# Side-chain replacements in a minibinder against ribonuclease VapC

A binder for this site on ribonuclease VapC, from Pseudomonadota, faced a mixed chemical problem. The largely helical surface set aromatic and aliphatic side chains, which favor burial, beside acidic ones, which need water or polar partners. The starting design was a minibinder of 84 residues that met this surface mainly through its first two helices. Every structure and every effect on binding described here was computed by a predictive model, and none was measured.

Target sequence: MTLVVDASVACKWFIAEANTADAEALLVGGSLLLAPDLIVPEVCNVACLKLRRGEIASDQAAAMVDGLPDLFDELVPSVQLAGRAFAIASTLAHPAYDCFYLALAELRGMRLVTADRRLLGRLARTPWARLLVDLGNGAIGTS

Starting binder sequence: REELERRAESLEDFSDLFREVLDFVREDYRRRMEGSDDDDVRRLKREKRRLLREEIRVFFSNDEEEFEEMREEFEELRERMRRR

Here is the predicted structure of the unmutated complex.
């Protein structure tokens, strides 16, 4: 099975939070893992925020950024996704960054696994809800 | 205060080790995948991912004993691979 993963899930690979065990199951499972390459600056921003809040040490924040790319089977260049991501963002009136993940999932016929409650709630009544899997409540690896 | 300074120095050393292990794993698996078919490449990517997950777990555990064990294991692995 192949899955798109966003920063809300990927950060749990480094920092123990709610549903860390579910996020780790994705890493050790047999699924292929994809993301838009913009996940790198997103995780960098999360690492900066966690560092400012005292949740991680400065070296741990650096390790999140350095280690992240090797955990994916493919990081898809965002330039390949931009046209569709913009169209989705315009239709939803939603911030474009999230729509790159939706664009990737849509273009590759995959689902997006997320732990982002705001995204899940925002998209629940849209056609894109069918692409989403809630990390904490989804049966990952089943159809 | 001296304990806090020792832990800060230890964390810097752990960061250097993390980067060294990451770089070694990247290069080792890159070479192994170059001559491999698609099924072997997928298998090798999963193996790399599991190895890196363990490295990440140890680095974020804040357990100095686990770090020293990882350092020793990595140095032994590096030495073996250099002799091949």
């Amino acid at each position: 099975m192949t899955l798109v993963v966003d920063a809300s899930v990927a950060c749990k690979w480094f920092i123990a939070e709610a549903n860390t065990a579910d996020a780790e199951a994705l890493l050790v499972g047999g699924s292929l893992l994809l993301a838009p390459d913009l996940i790198v600056p997103e995780v960098c921003n999360v690492a900066c925020l966690k560092l400012r809040r005292g949740e991680i040490a400065s070296d741990q924040a650096a390790a999140m950024v350095d280690g992240l790319p090797d955990l994916f089977d493919e990081l898809v260049p965002s330039v390949q996704l931009a046209g569709r991501a913009f169209a989705i963002a315009s239709t939803l009136a939603h911030p474009a960054y999230d729509c790159f993940y939706l664009a990737l999932a849509e273009l590759r016929g995959m689902r997006l696994v997320t732990a982002d409650r705001r995204l899940l709630g925002r998209l629940a009544r849209t056609p894109w809800a069918r692409l989403l899997v809630d990390l904490g409540n989804g049966a990952i690896g089943t159809s | 205060r001296e304990e806090l300074e020792r832990r800060a120095e230890s964390l810097e050393d752990f960061s250097d080790l993390f980067r060294e292990v990451l770089d070694f794993v990247r290069e080792d698996y890159r070479r192994r995948m170059e001559g491999s078919d698609d099924d072997d490449v997928r298998r090798l990517k999963r193996e790399k991912r599991r190895l890196l997950r363990e490295e990440i777990r140890v680095f974020f555990s804040n357990d100095e004993e686990e770090f020293e064990e990882m350092r020793e294991e990595f140095e032994e692995l590096r030495e073996r691979m250099r002799r091949r």

Each round altered the reference, meaning the best design up to that point. Residues belong to the binder unless marked as the target's.

## 1. Positions 49, 53, 54 and 57

Four replacements in helix 2, arginine 49 to lysine, arginine 53 to leucine, glutamate 54 to glycine and arginine 57 to lysine, were together predicted to stabilize the complex. Arg53 had touched target Leu27, whereas Leu53 also reached target Glu24 and Val28, plausibly a better fit for this partly nonpolar patch. Lys57 formed a new salt bridge with target Glu24. Lys49 gave up contact with target Leu33 and Leu71 but kept the salt bridge to target Asp73 and the hydrogen bond to the backbone of target Ser31. Position 54 had no lasting contact either way. All four were carried forward.

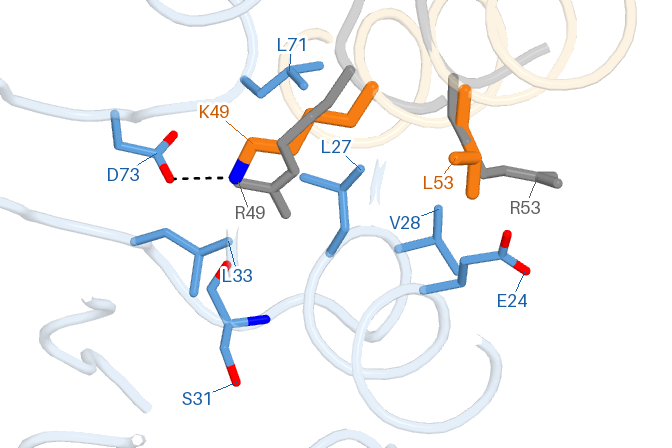
Arginine 49 to lysine and arginine 53 to leucine, with old side chains in gray, new ones in orange, and target residues including Glu24, Leu27, Val28 and Asp73 in blue. Each close-up shows one of several predicted models, with close polar atoms joined by dashes; only those that persist from model to model count as bonds in the text.

## 2. Positions 11 and 19

With leucine 11 to arginine and arginine 19 to lysine, both in helix 1, the modelled interface improved. Leu11 had only grazed the target, while Arg11 lay against target Asp59 and Gln60, where a long cationic side chain probably suited the polar, acidic surroundings. Lys19 lost the arginine's salt bridge to target Asp66, and Lys48 lost its own to target Asp70. The pair nevertheless entered the reference.

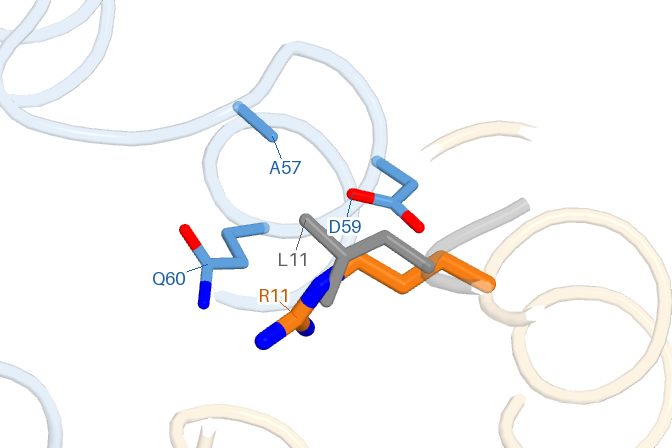
Leucine 11 to arginine, beside target Ala57, Asp59 and Gln60.

## 3. Positions 7, 26, 42 and 49

Combining arginine 7 to tryptophan, arginine 26 to asparagine, arginine 42 to glutamate and lysine 49 to serine was expected to reduce affinity greatly. Asn26 offered target Asp70 a hydrogen bond in place of a salt bridge, and Ser49 no longer paired with target Asp73. Glu42 lost the arginine's contacts with target Gly30 and Leu32, and Trp7 found no steady partner. Asp23 also came close to the like-charged target Asp70. Stripping positive charge from opposite an acidic surface was the likely cost, and the reference stood.

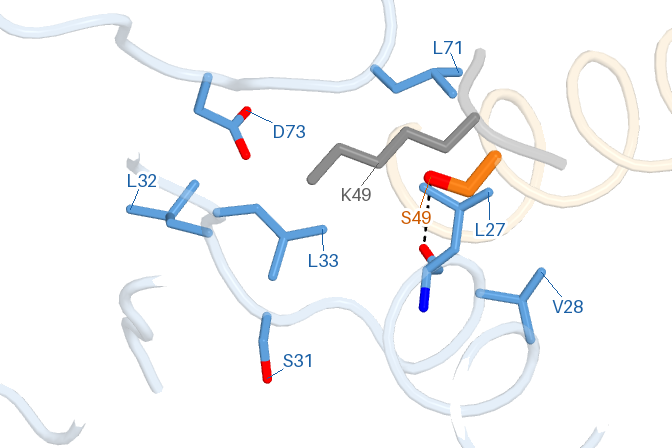
Lysine 49 to serine, near target Leu27, Val28, Ser31 and Asp73.

## 4. Positions 22 and 26

The variant carrying leucine 22 to valine and arginine 26 to tyrosine was predicted to bind much more weakly and was dropped. It could not be placed reliably, so its contacts were unknown. In the reference, Leu22 rested on target Asp66 and Gly67, and Arg26 paired with target Asp70. Valine would have less reach, and tyrosine no charge to offer.

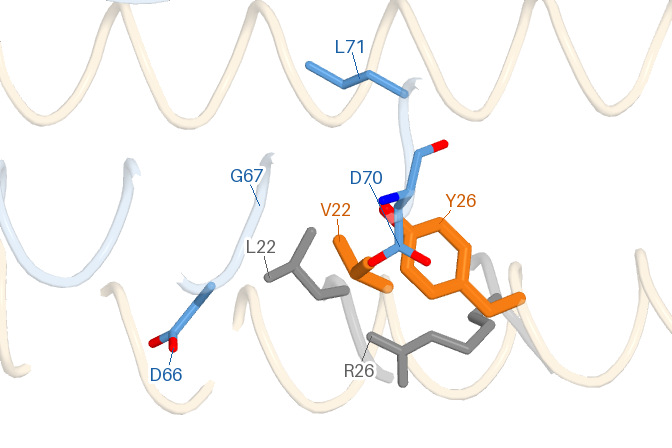
Leucine 22 to valine and arginine 26 to tyrosine, laid onto the earlier design's pose beside target Asp66, Gly67 and Asp70.

## 5. Positions 53 and 60

Changing leucine 53 to lysine and phenylalanine 60 to leucine was predicted to destabilize the complex severely. The variant's binding mode was uncertain, and it was not kept. Leu53 had covered target Glu24 and Leu27, while Phe60, at the end of helix 2, had engaged target Phe14, Gln60 and Met64. Either replacement could have weakened this nonpolar packing.

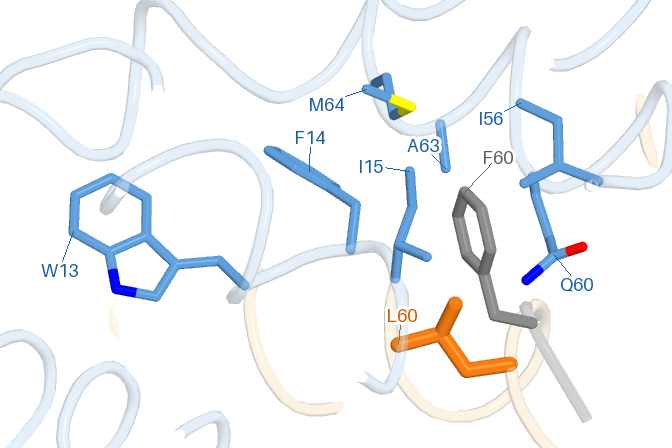
Phenylalanine 60 to leucine, among target residues including Phe14, Gln60 and Met64.

## 6. Positions 19 and 52

The modelled interface deteriorated sharply with lysine 19 to histidine and leucine 52 to tyrosine, and both were discarded. His19 made fuller contact with target Asp66, and Tyr52 met target Asp70 and Leu71, as leucine had. However, Leu22 lost its hold on target Asp66 and Gly67. The rings may have displaced helix 1, although the contacts did not show which was responsible.

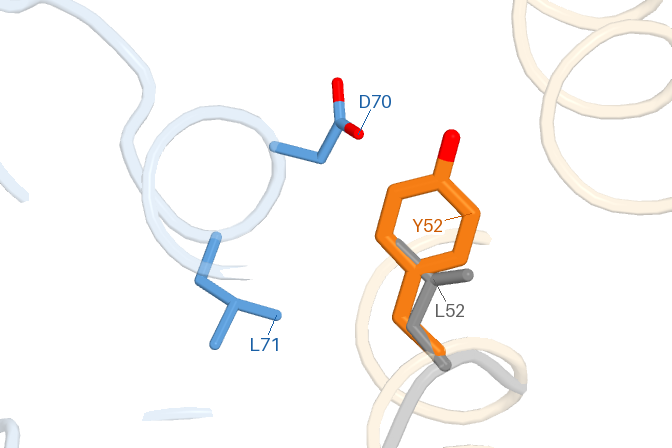
Leucine 52 to tyrosine, against target Asp70 and Leu71.

## 7. Positions 48 and 50

Lysine 48 to glutamate with arginine 50 to proline was predicted to be very harmful. The model found no dependable arrangement, and the reference was retained. Lys48 had hydrogen-bonded to the backbone of target Asp70, and Arg50 had leaned on target Val28. Glutamate might have been repelled by the aspartate, while proline, lacking a backbone amide hydrogen, could have disrupted helix 2.

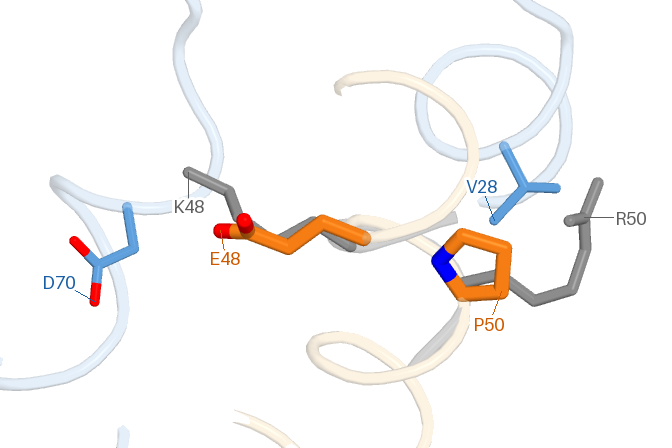
Arginine 50 to proline and lysine 48 to glutamate, with target Val28 and Asp70.

## 8. Positions 42 and 60

A design with arginine 42 to leucine and phenylalanine 60 to histidine was predicted to bind more weakly. Leu42 still touched target Leu32 but could not hydrogen-bond to the backbone of target Gly30. His60 stayed against target Phe14 and Gln60, gaining contact with target Ile15 and a hydrogen bond to the backbone of target Phe14, yet it left target Met64. A smaller, polar ring perhaps filled this hydrophobic site less well. Neither replacement was adopted.

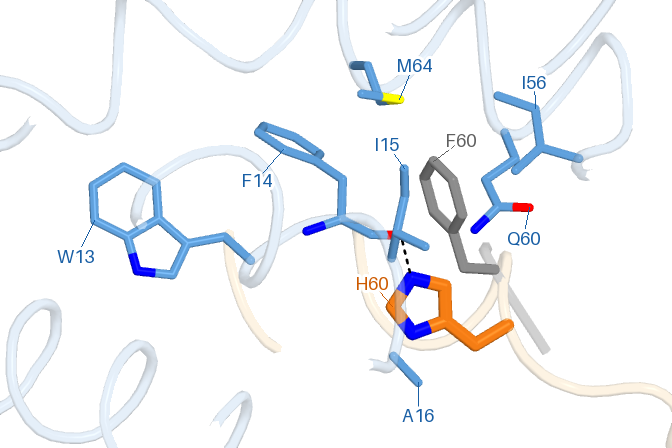
Phenylalanine 60 to histidine, near target Phe14, Ile15, Gln60 and Met64.

## 9. Positions 27 and 59

Glutamate 27 to asparagine and phenylalanine 59 to leucine were jointly expected to enhance affinity. Position 27 made no sustained contact in either form. Phe59 had spread across target Asp59, Gln60 and Ala63, whereas Leu59 touched only target Gln60 and hydrogen-bonded to it through its own backbone. The smaller side chain may have let the helix end settle, and removing a negative charge may also have helped. This variant became the reference.

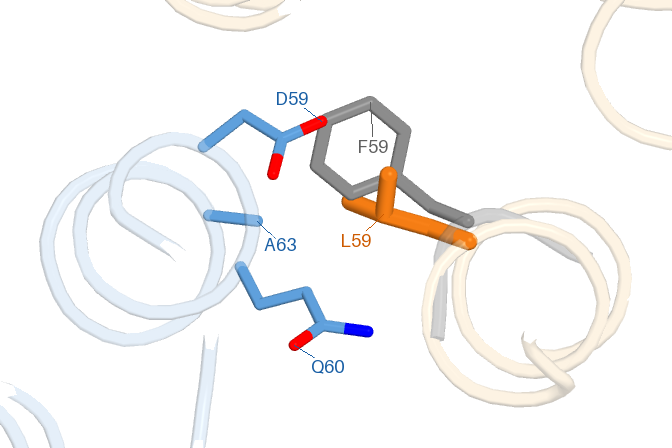
Phenylalanine 59 to leucine, beside target Asp59, Gln60 and Ala63.

## 10. Positions 8 and 27

Alanine 8 to glutamate and asparagine 27 to aspartate were predicted to be harmless, with no clear benefit. Neither helix 1 position engaged the target before or after. Added negative charge thus seemed tolerable away from the interface, which argued against charge at position 27 explaining the previous round. The reference was unchanged.

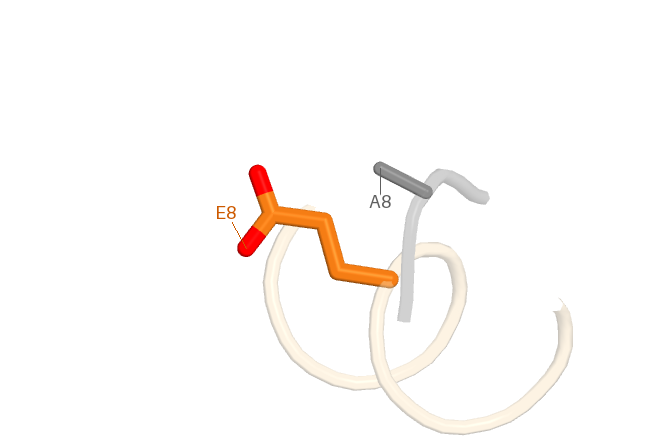
Alanine 8 to glutamate, with no target residue close enough to be drawn.

## 11. Positions 4 and 12

Predicted binding stayed about the same after leucine 4 to alanine and glutamate 12 to arginine. Position 4 remained without a steady partner, and Arg12 merely brushed target Ser58. Positive charge apparently added little without an acidic partner, and the pair was not carried forward.

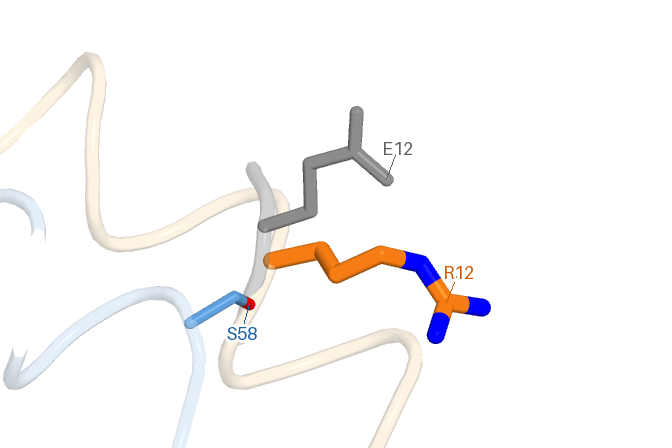
Glutamate 12 to arginine, near target Ser58.

## 12. Positions 50 and 62

Together, arginine 50 to glutamate and asparagine 62 to leucine were predicted to destabilize the complex. Glu50 preserved the contact with target Val28, though with the opposite charge. In the loop after helix 2, Leu62 lost the asparagine's hydrogen bond to target Gln60, and Leu59 also stopped packing against that glutamine. Loss of this polar anchor was a plausible cause, and the variant was set aside.

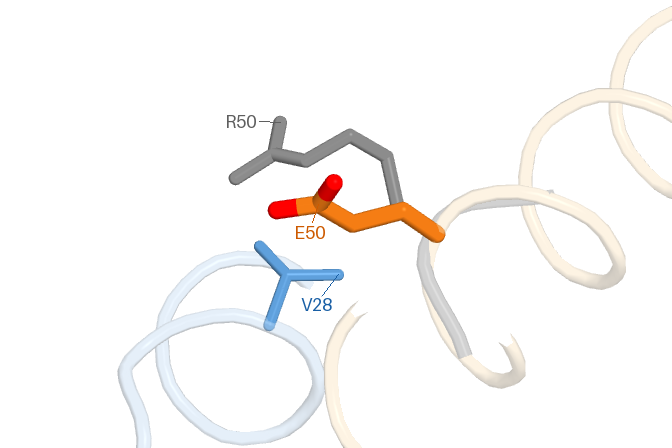
Arginine 50 to glutamate, next to target Val28.

## 13. Positions 18 and 60

Phenylalanine 18 to glutamine, paired with phenylalanine 60 to leucine, was expected to reduce affinity considerably. Phe18 had covered target Ala63, which Gln18 scarcely reached. Leu60 retained target Phe14 and Gln60 as neighbors but lost target Met64. Lys48 and Lys49 also lost their hydrogen bonds to the target backbone, suggesting that the interface loosened without the two rings. The reference kept both phenylalanines.

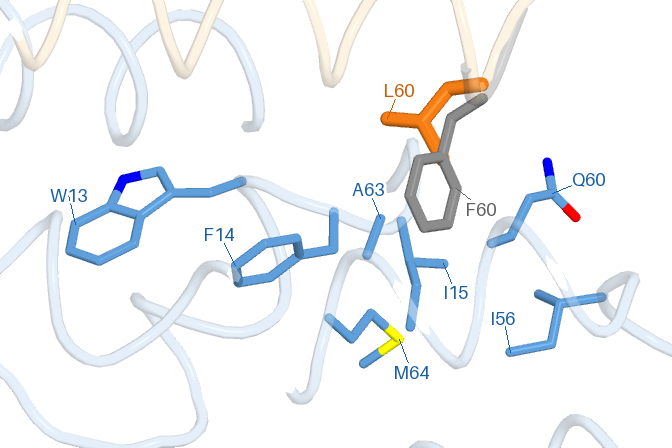
Phenylalanine 60 to leucine, with target Trp13, Phe14, Gln60 and Met64.

## 14. Positions 12 and 60

When glutamate 12 to phenylalanine was combined with phenylalanine 60 to tyrosine, the modelled interface deteriorated greatly. Position 12 remained out of contact. Tyr60 still met target Phe14 and Gln60 but exchanged target Met64 for target Ala16, and the backbone hydrogen bond from Leu59 disappeared. The added hydroxyl may have forced the ring out of its hydrophobic seat. Both replacements were rejected.

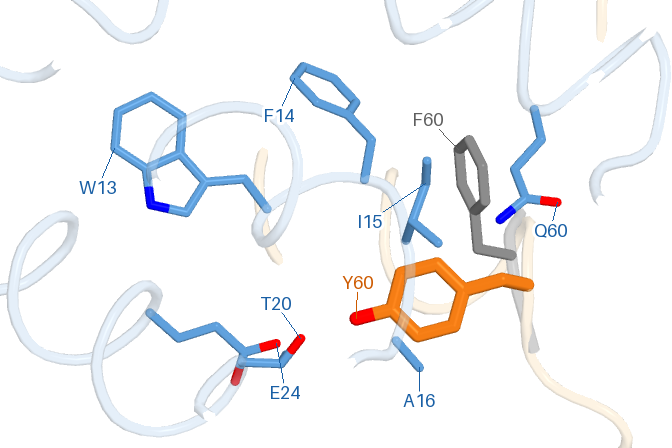
Phenylalanine 60 to tyrosine, among target residues including Phe14, Ala16 and Gln60.

## 15. Positions 18, 26, 53 and 60

Phenylalanine 18 to tryptophan, arginine 26 to asparagine, leucine 53 to phenylalanine and phenylalanine 60 to leucine gave a design predicted to bind far more weakly. Trp18 still covered target Ala63, and Phe53 extended its contacts to target Trp13 and Leu71. However, Leu60 again missed target Met64, Asn26 only hydrogen-bonded to target Asp70, and Lys45 lost its salt bridge to target Asp73. The extra aromatic contact seemingly could not offset these losses, and the reference stood.

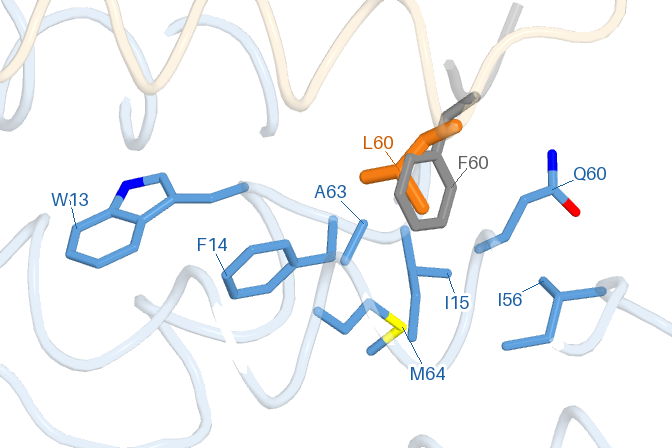
Phenylalanine 60 to leucine, near target Phe14, Gln60, Ala63 and Met64.

## 16. Positions 17, 37, 49 and 74

The set of leucine 17 to aspartate, aspartate 37 to glycine, lysine 49 to arginine and phenylalanine 74 to leucine was predicted to be strongly harmful and was not kept. Arg49 regained its original contacts, including target Leu33 and Leu71, while the other positions stayed clear of the target. Arg11 lost a salt bridge to target Asp59, but the contacts hardly explained so large a decline. Asp17 and Leu74 may instead have disturbed the binder's own helical packing.

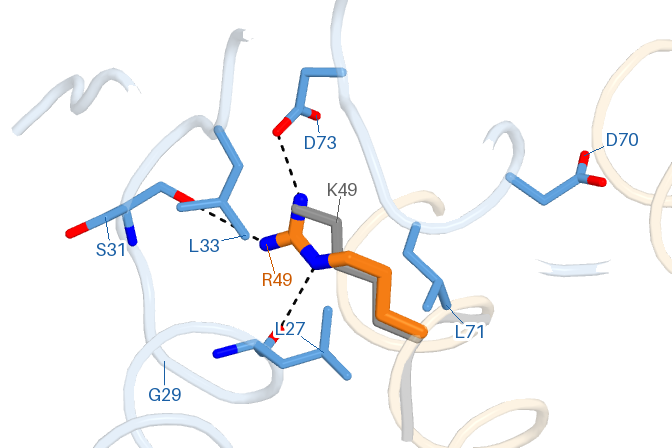
Lysine 49 to arginine, beside target Leu27, Ser31, Leu33, Leu71 and Asp73.

## The final design and the target's preferences

The best design came from round 9 and included the replacements from rounds 1 and 2. Its interface was modelled with confidence, and it was predicted to bind much more tightly than the starting design.

Final binder sequence: REELERRAESREDFSDLFKEVLDFVRNDYRRRMEGSDDDDVRRLKREKKRLLLGEIKVLFSNDEEEFEEMREEFEELRERMRRR

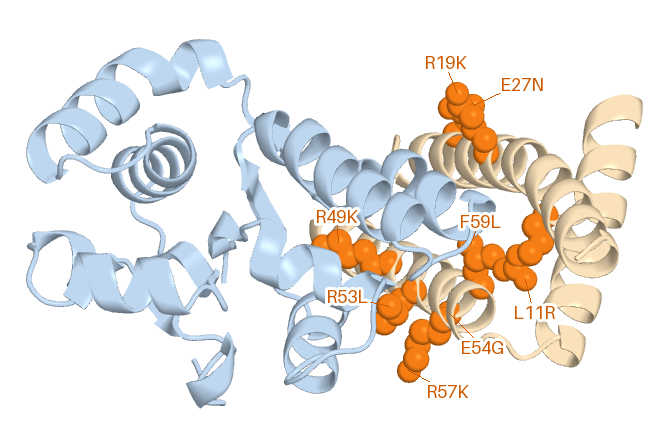
The whole final complex, with the target in pale blue, the binder in pale orange and side chains that differ from the start as orange spheres.

Because replacements always came in groups, individual contributions remained inferences. The predictions favored a nonpolar center, with Phe60 against target Phe14 and Met64, Ile56 and Leu52 on target Leu71, Leu53 on target Leu27, Phe18 over target Ala63 and Leu22 over target Gly67. Every variant that replaced Phe60 fared worse, whereas leucine served well at neighboring position 59.

Around this center, the predictions favored basic side chains with acidic partners: Arg11 for target Asp59, Arg26 for target Asp70, Lys45 and Lys49 for target Asp73, and Lys57 for target Glu24. Hydrogen bonds from Asn62 and the Leu59 backbone secured target Gln60. They disfavored variants that removed these charges or hydrogen bonds, brought acidic groups near target Asp70, put larger rings at positions 52 or 53, or introduced proline into helix 2 or aspartate at position 17.